The surface covered by this nanobody lay on a type VII secretion system-associated protein from Actinomycetes. It consisted of short strands, the loops around them and a little helix, and it mixed aromatic and aliphatic side chains with glycines and polar groups. All structures and binding outcomes described here were predicted by computation, and none came from an experiment.

The target had this sequence: MTKPSDGPADPPVTDALRAEARRRRGGWIYSIDPAFDPNGEVPNHAVIGGWQVDANGALVRFLHNPNYRPSPQSRGWARPETEAEEALQWAATGYWGEERLKAALLDAELLVFAEPGPMNLHVVPGPDGRSVLEACTSERHLPGHWPGFSRITGRRLAELTRGLDLRVNPGATPSVTLPLDDLAG

The starting nanobody, 125 residues long, had this one: QVQLQESGGGLVQAGGSLRLSCTTSGFTDGVSSNSWFRQAPGEEREFVGEISEGFDAPRYADSVKGRFTISRDNAKNTFYLQMNSLKTEDTAVYYCARGKSLRTDPGNLSDYDPWGQGTQVTVSS

Computed backbone of the complex, before any changes:
């Protein structure tokens, strides 16, 4: 018996799938990530794979799509509370490009790590020697050890800073770190 | 918008071979099926075969199995219908079509958009 733990499990075989197979003799039945409408066009990386159907309408095997990228929904991530969190999730799964994430962060009102008092932004050291500003997309993601935060748009942060990285939703899944200078261009 | 254009039609003797091409142009951010249909005078449009994008998984109508082969060249944005052992009954206008999804029903022509303009294949005895 081959080791089933060496790859993703095949989708379950249901009566509905068997009925579909009888209509698709000698063909294929595709499995689509649940975040996408299976009755429309979907990106290639949203196709989980396909069932091969023989001439008698029997399911032969499931061919997994090696380019499949599980959606935020398939990964079980909580629904995003903001457009910036949505963009982070879709970028982290590889469905959206970096430019779309940057645009969403520029327009987002972020909760930026700050000391109590008037606008005292706090930087932390990064792994490559660059200083890092930490920010969250919503209060749900605020780390408990922060003494406070300031509400600042990504656009305003890019105007106020030079040479810093921005870490979004530190400690959460997903999280991203990117150069602040790249937000403004 | 995606556009399709057939080519390669013509006159061929029974028993001969012919290769049709369907070139895809325009932008798409999704995958679907690429299909061939045909229509003889006075008949309804009939499914010939299809191949999915992303998999090399062809499917054929019973009337052409073993004689026709569909293939795809992604570098040229083109898919092909190789027709061998042609019969006079294969005479028709051949159309390529793109499925609206990977879940097309060949008996439901509204599952396909866009369509090419068609290319005539005539098989003489």
């Amino acid at each position: 018996m081959t080791k089933p733990s060496d790859g993703p499990a095949d989708p379950p075989v249901t009566d509905a799938l068997r009925a579909e197979a009888r209509r698709r003799r000698g063909g294929w039945i595709y499995s689509i990530d649940p975040a996408f409408d299976p009755n429309g066009e979907v990106p290639n990386h949203a196709v989980i794979g396909g069932w091969q159907v023989d001439a008698n309408g029997a399911l032969v095997r499931f061919l997994h799509n090696p380019n499949y990228r599980p959606s935020p929904q398939s990964r079980g991530w909580a629904r995003p509370e903001t457009e910036a969190e949505e963009a982070l999730q879709w970028a982290a799964t590889g469905y959206w490009g970096e430019e779309r994430l940057k645009a969403a962060l520029l327009d987002a009102e972020l909760l930026v790590f700050a000391e109590p008092g008037p606008m005292n932004l706090h930087v932390v050291p990064g792994p490559d020697g660059r200083s890092v500003l930490e920010a969250c997309t919503s209060e749900r993601h605020l780390p408990g050890h922060w003494p406070g935060f300031s509400r600042i748009t990504g656009r305003r942060l890019a105007e106020l800073t030079r040479g810093l990285d921005l870490r979004v939703n530190p400690g959460a899944t997903p999280s991203v770190t990117l150069p602040l200078d790249d937000l403004a261009g | 918008q995606v556009q399709l254009q057939e080519s390669g039609g013509g006159l061929v003797q029974a028993g001969g071979s012919l290769r049709l091409s369907c070139t895809t142009s325009g932008f798409t951010d999704g995958v679907s099926s690429n299909s061939w249909f045909r229509q003889a005078p006075g008949e309804e449009r009939e499914f010939v075969g299809e191949i999915s994008e992303g998999f090399d998984a062809p499917r054929y109508a019973d009337s052409v199995k073993g004689r026709f082969t569909i293939s795809r060249d992604n570098a040229k944005n083109t898919f092909y219908l190789q027709m061998n052992s042609l019969k006079t009954e294969d005479t028709a206008v051949y159309y390529c079509a793109r499925g609206k999804s990977l879940r097309t029903d060949p008996g439901n022509l509204s599952d396909y958009d866009p369509w090419g303009q068609g290319t005539q294949v005539t098989v003489s005895s």

Residues were numbered sequentially along each chain, without an antibody numbering scheme. Each variant carried one swap in one of the binder's three recognition loops, CDR1, CDR2 or CDR3, and was compared with the template, meaning the best design up to that point.

With Arg103 to Trp applied in CDR3, predicted binding to the target was reduced. A flexible, positively charged side chain gave way to a broad aromatic one. Neither the starting design nor the variant could be placed reliably on the target, so no particular contact could be blamed, and the start remained the template.

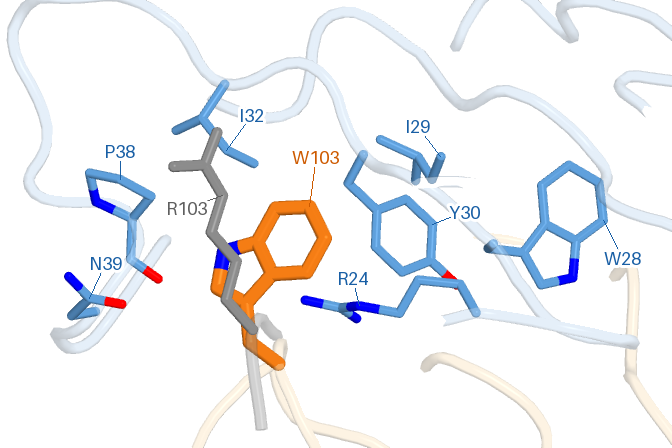
The Arg103 to Trp swap, with the old side chain in gray, the new one in orange, and target residues including Arg24, Trp28, Tyr30 and Pro38 in blue. These views use one predicted model apiece and draw its polar contacts as dashes; the text goes by what most predictions agree on, which may be fewer bonds.

A change was made to the binder's CDR2, Ala57 to Ser, and the computed outcome was a decline in binding. Serine added a hydroxyl, a group that is costly to bury without a partner. With the placement of both designs uncertain, that cost was only a possible explanation. Alanine was kept.

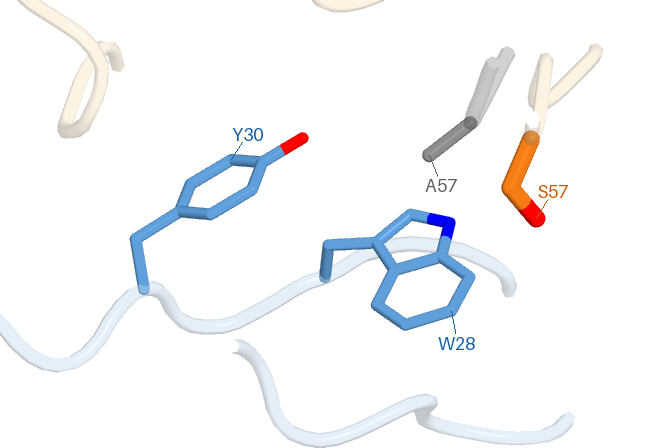
Ala57 to Ser, shown with Trp28 and Tyr30 of the target.

For Gly99 to Lys, in CDR3, predicted binding went down. Glycine allows backbone shapes that other residues resist, and lysine brought bulk and charge as well. The models offered no dependable complex in which to separate these effects, and the swap was dropped.

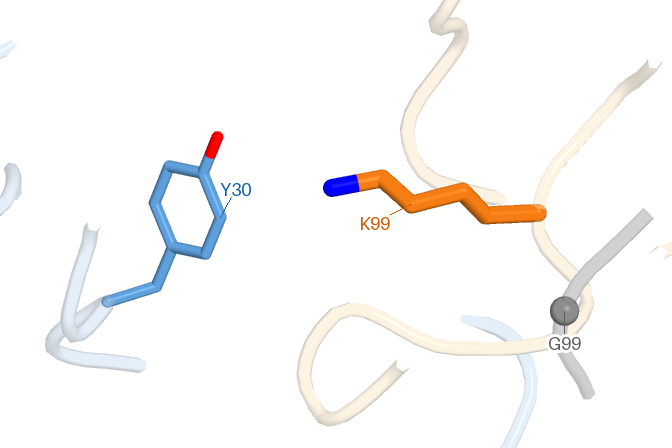
Gly99 to Lys, shown with the target's Tyr30.

In the Arg103 to Thr variant, the binder's modelled hold on the target was weaker. Threonine made this CDR3 position short, neutral and branched close to the backbone. The binding geometry stayed unresolved, and the template kept its arginine.

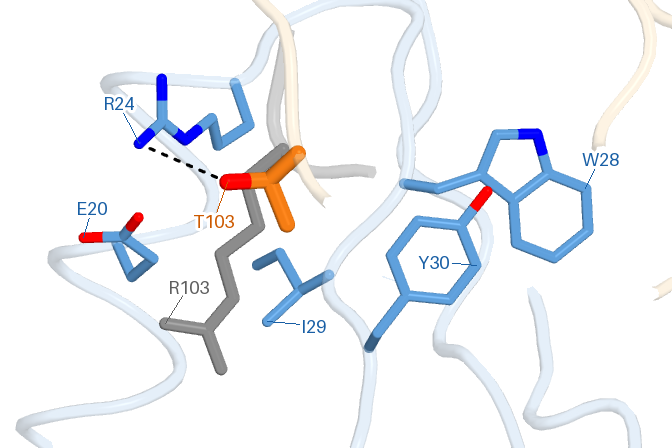
Arg103 to Thr, with the old binder laid onto the new pose near target residues including Glu20, Arg24, Trp28 and Tyr30.

Under Arg103 to Lys, the expected affinity moved downward. Lysine preserved the positive charge but lacked arginine's flat guanidinium group, which suggested that charge alone was not enough here. There were no trustworthy contacts against which to check that idea, and the variant was set aside.

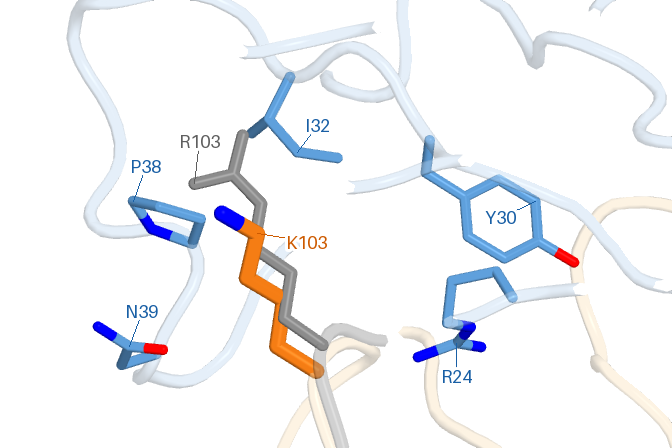
Arg103 to Lys among the target's Arg24, Tyr30, Ile32, Pro38 and Asn39.

With Arg98 to Lys applied at the base of CDR3, computed binding was reduced. Residues here often help to support the loop, so even a swap that conserved charge might have altered its shape. Neither design docked convincingly enough to tell, and Arg98 stayed.

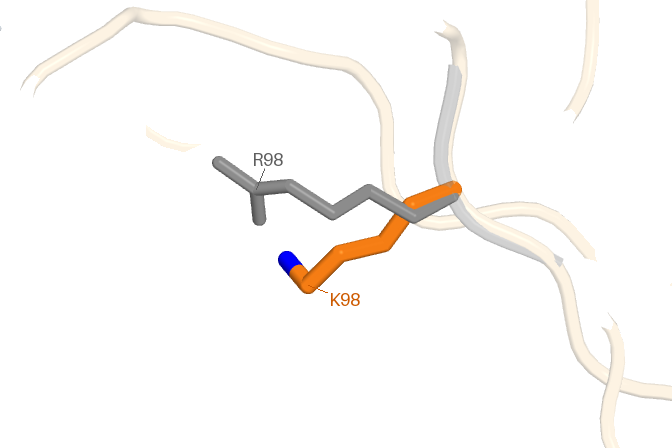
Arg98 to Lys, with the old binder superposed on the new pose and no target residue near enough to draw.

The binder was changed by Leu102 to Phe in CDR3, and the predicted result was a decline in binding. The side chain remained hydrophobic but became larger and flatter. Its partners on the target could not be assigned before or after the swap, and leucine was retained.

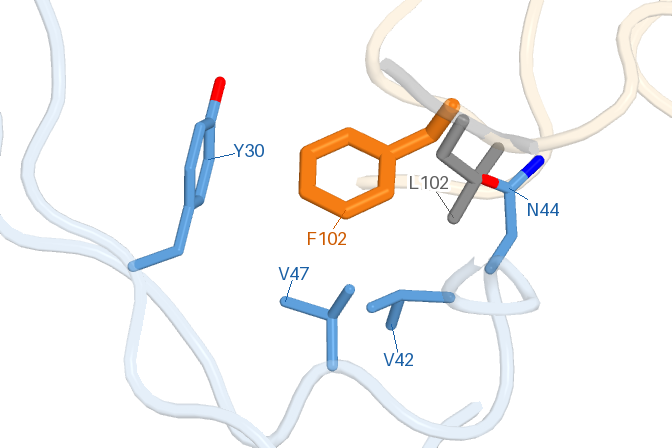
Leu102 to Phe, with the old binder laid onto the new pose beside the target's Tyr30, Val42, Asn44 and Val47.

For Leu102 to His, modelled binding went down. This ring was smaller and more polar than that of phenylalanine, and again no reliable complex emerged. The two results hinted that the position preferred an aliphatic side chain to a ring. The template was unchanged.

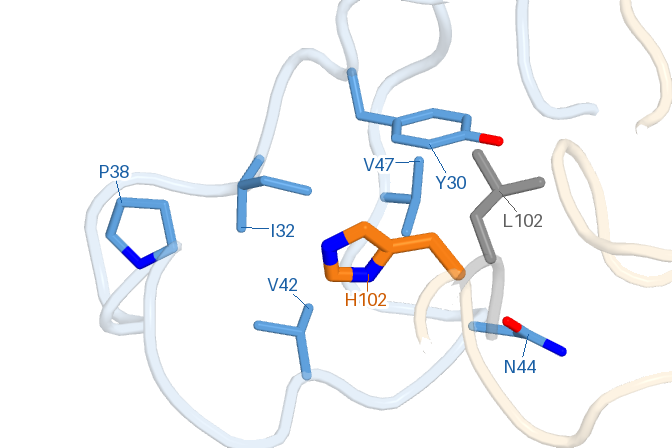
Leu102 to His, with the old binder superposed on the new pose among target residues including Tyr30, Ile32, Pro38 and Val42.

In the Lys100 to Arg variant, the binder's predicted hold was weaker. The swap kept a positive charge in CDR3 while spreading it over a larger group. The uncertain structures did not explain the loss, and lysine stayed in place.

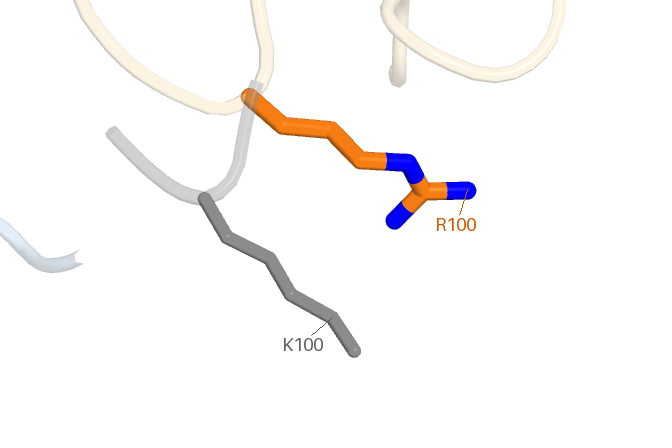
Lys100 to Arg, with no target residue close enough to be shown.

Under Arg103 to Ser, computed affinity moved downward, still without a settled binding geometry. Aromatic, branched, cationic and small polar replacements had now all fallen short at this position. Something particular to arginine, perhaps its combination of reach and a flat tip, seemed to be preferred, and it was retained.

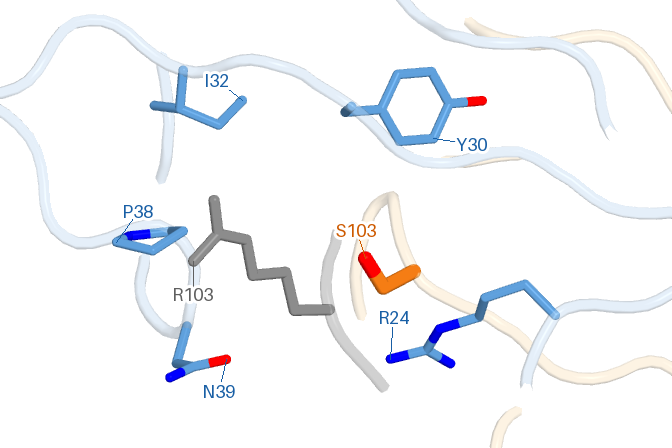
Arg103 to Ser, shown with Arg24, Tyr30, Ile32, Pro38 and Asn39 of the target.

With Val31 to Lys applied in CDR1, binding was predicted to be reduced. A compact hydrophobic residue became a long charged one, which would be harder to shield from water at an interface. Neither model was secure enough to confirm that reading, and the starting design remained the template.

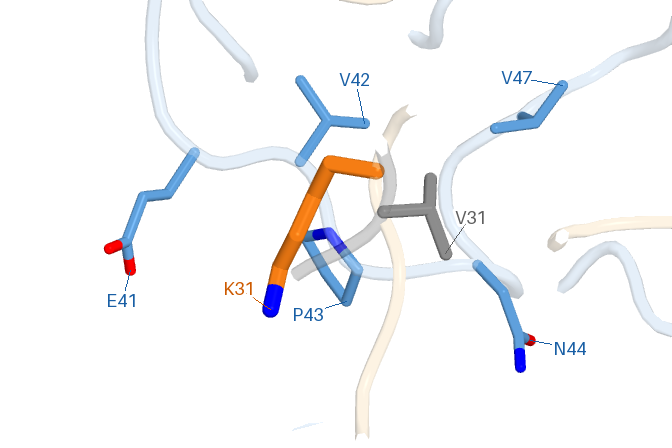
Val31 to Lys beside the target's Glu41, Val42, Pro43, Asn44 and Val47.

A change was made to CDR1, Ser33 to Asp, and the predicted outcome for binding was an improvement. Where the serine design had no dependable placement, this variant took up a defined position on the target. Asp33 formed a hydrogen bond to the target's Tyr30 and also rested against it. A side chain longer than serine may have helped by reaching the tyrosine, although this comparison could not separate the value of the bond from that of filling space. The variant became the template.

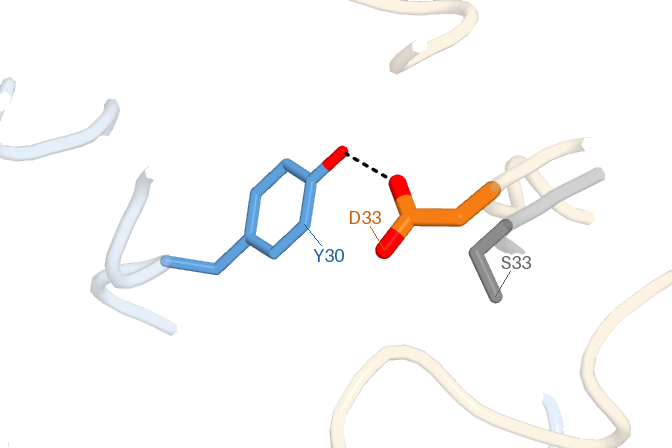
Ser33 to Asp, shown with Tyr30 of the target.

For Thr104 to Ala, in CDR3, computed binding went up. Both residues made a backbone hydrogen bond to the target's Arg24, so threonine's side chain was not needed for that link. The differences appeared elsewhere. The binder's Arg103 gained its own backbone hydrogen bond to Arg24, and its Thr28 gained a hydrogen bond to the target's Glu41, while its Glu50 lost a salt bridge with Arg24. Removing the branched side chain may have let the loop settle more favorably around the target's arginine. Ala104 was carried forward along with Asp33.

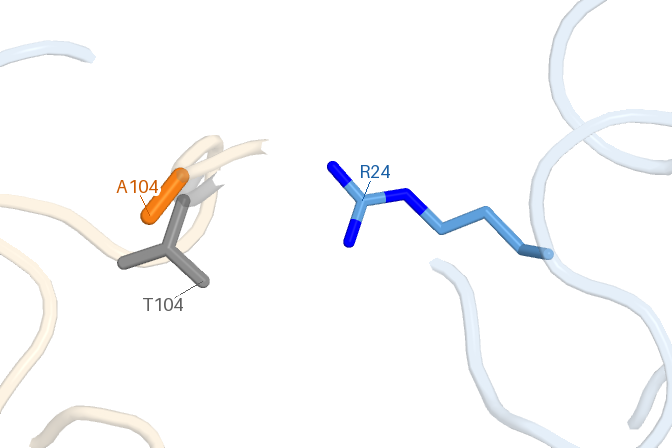
Thr104 to Ala, shown with Arg24 of the target.

In the Ser52 to Asp variant, the binder's modelled hold was far weaker. Ser52, in CDR2, had made a hydrogen bond to the target's Tyr30, and with aspartate in its place the binder could no longer be positioned with confidence. The swap would have brought a second carboxylate toward a tyrosine already engaged by the binder's Asp33. Crowding, repulsion and the cost of burying charge were all plausible causes. The template kept serine.

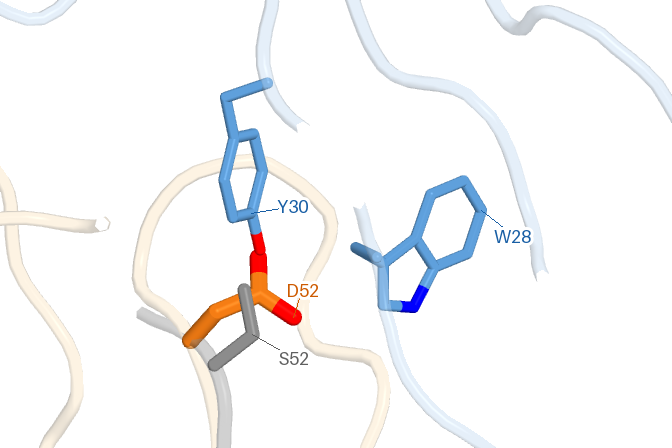
Ser52 to Asp beside the target's Trp28 and Tyr30.

Under Asp29 to Ser, in CDR1, the predicted affinity moved downward. The aspartate had only grazed the target's Glu41, Val42 and Pro43. Serine formed a hydrogen bond to Glu41, but the binder's neighboring Thr28 lost its bond to that same residue. Removing a negative charge near a glutamate might have looked helpful, yet one bond merely replaced another, and the contacts did not fully account for the decline. Asp29 was retained.

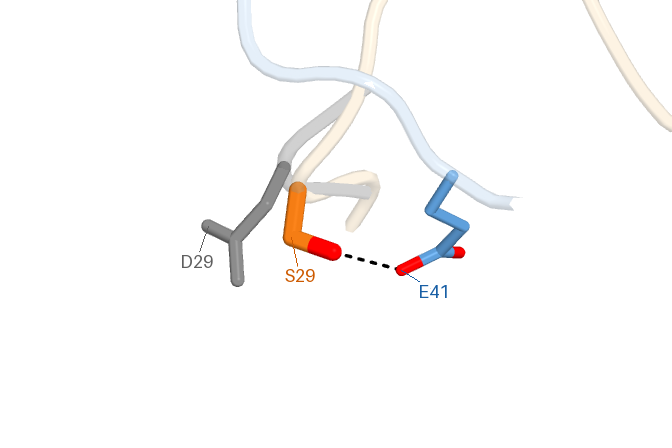
Asp29 to Ser, shown with Glu41 of the target.

With Gly54 to Val applied in CDR2, modelled binding was enhanced. Glycine, having no side chain, had made only glancing contact with the target's Tyr30. Valine nestled against that tyrosine and reached the target's Val47 and Asn65 as well. Its compact nonpolar side chain probably filled space that glycine had left open, without adding a polar group in need of a partner. Val54 joined the template.

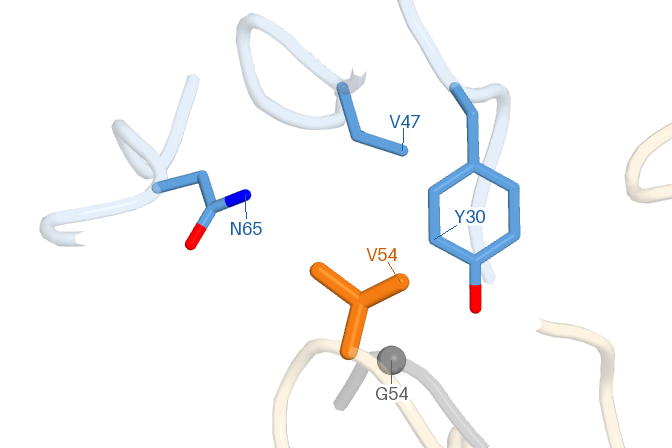
Gly54 to Val among the target's Tyr30, Val47 and Asn65.

The binder was changed by Asp33 to Leu in CDR1, and the predicted outcome was essentially no change in binding. Aspartate had both bonded to and leaned on the target's Tyr30, whereas leucine only brushed it. The packing shifted elsewhere: the binder's Ser52 now lay against Tyr30, and its Ser101 against the target's Gly40. Meanwhile the binder's Val54, Phe55 and Leu102 lost their close fit with the target's Tyr30, Gly50 and Ile32, respectively. The hydrogen bond from position 33 thus appeared replaceable in this template, perhaps because leucine has a similar branched outline and the neighbors could adjust. With no clear gain, Asp33 was kept.

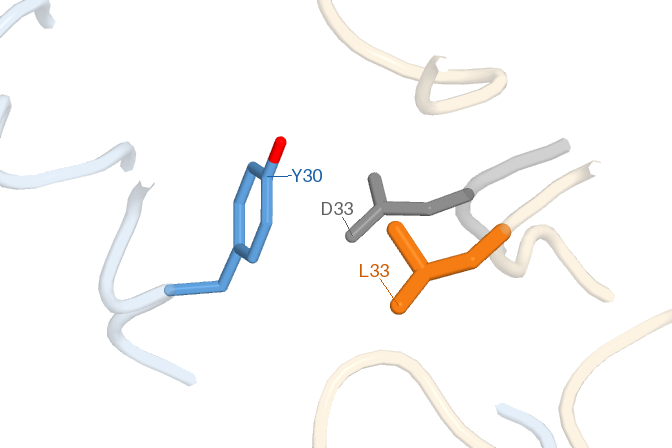
Asp33 to Leu, shown with the target's Tyr30.

The best design overall combined Ser33 to Asp, Gly54 to Val and Thr104 to Ala. It was predicted to bind far better than the start, although its modelled interface carried only moderate confidence.

Its sequence was: QVQLQESGGGLVQAGGSLRLSCTTSGFTDGVSDNSWFRQAPGEEREFVGEISEVFDAPRYADSVKGRFTISRDNAKNTFYLQMNSLKTEDTAVYYCARGKSLRADPGNLSDYDPWGQGTQVTVSS

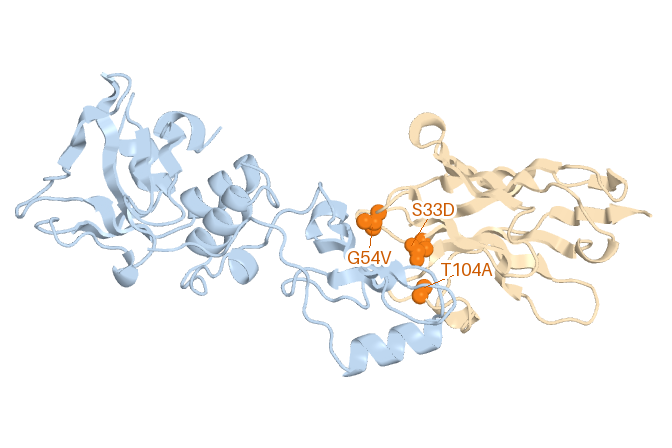
The whole final complex, with the target in pale blue, the binder in pale orange, and the side chains that differ from the start as orange spheres.

The predictions favored a binder that surrounded the target's Tyr30 with all three loops. Asp33 and Ser52 of the binder supplied hydrogen bonds, while Val54, Phe55 and Leu102 supplied nonpolar contact. Position 33 did better with aspartate than with serine and later tolerated leucine, position 52 favored a small neutral hydroxyl over a carboxylate, and position 54 favored a compact hydrophobic group over glycine. Phe55, which was never varied, also spread across the target's Trp28, Gly49, Gly50 and Leu63, and Leu102 reached its Ile32.

Around that center, the favored design relied on backbone bonds and close packing. The binder's Arg103 and a small Ala104 held the target's Arg24 through the main chain, with Arg103 also lying against the target's Pro38. In CDR1, Thr28 bonded to the target's Glu41, and Val31 paired backbones with its Val42 and touched its Asn44. In CDR2, Ala57 sat against the target's Trp28. The predictions disfavored rings at binder position 102, every tested replacement of Arg103, lysine at 31 or 99, serine at 29 or 57, and exchanges between lysine and arginine at 98 or 100, though most of these were judged without a reliable complex. The clearest thing to avoid was aspartate at position 52, where the predictions favored an uncharged serine beside the target's central tyrosine.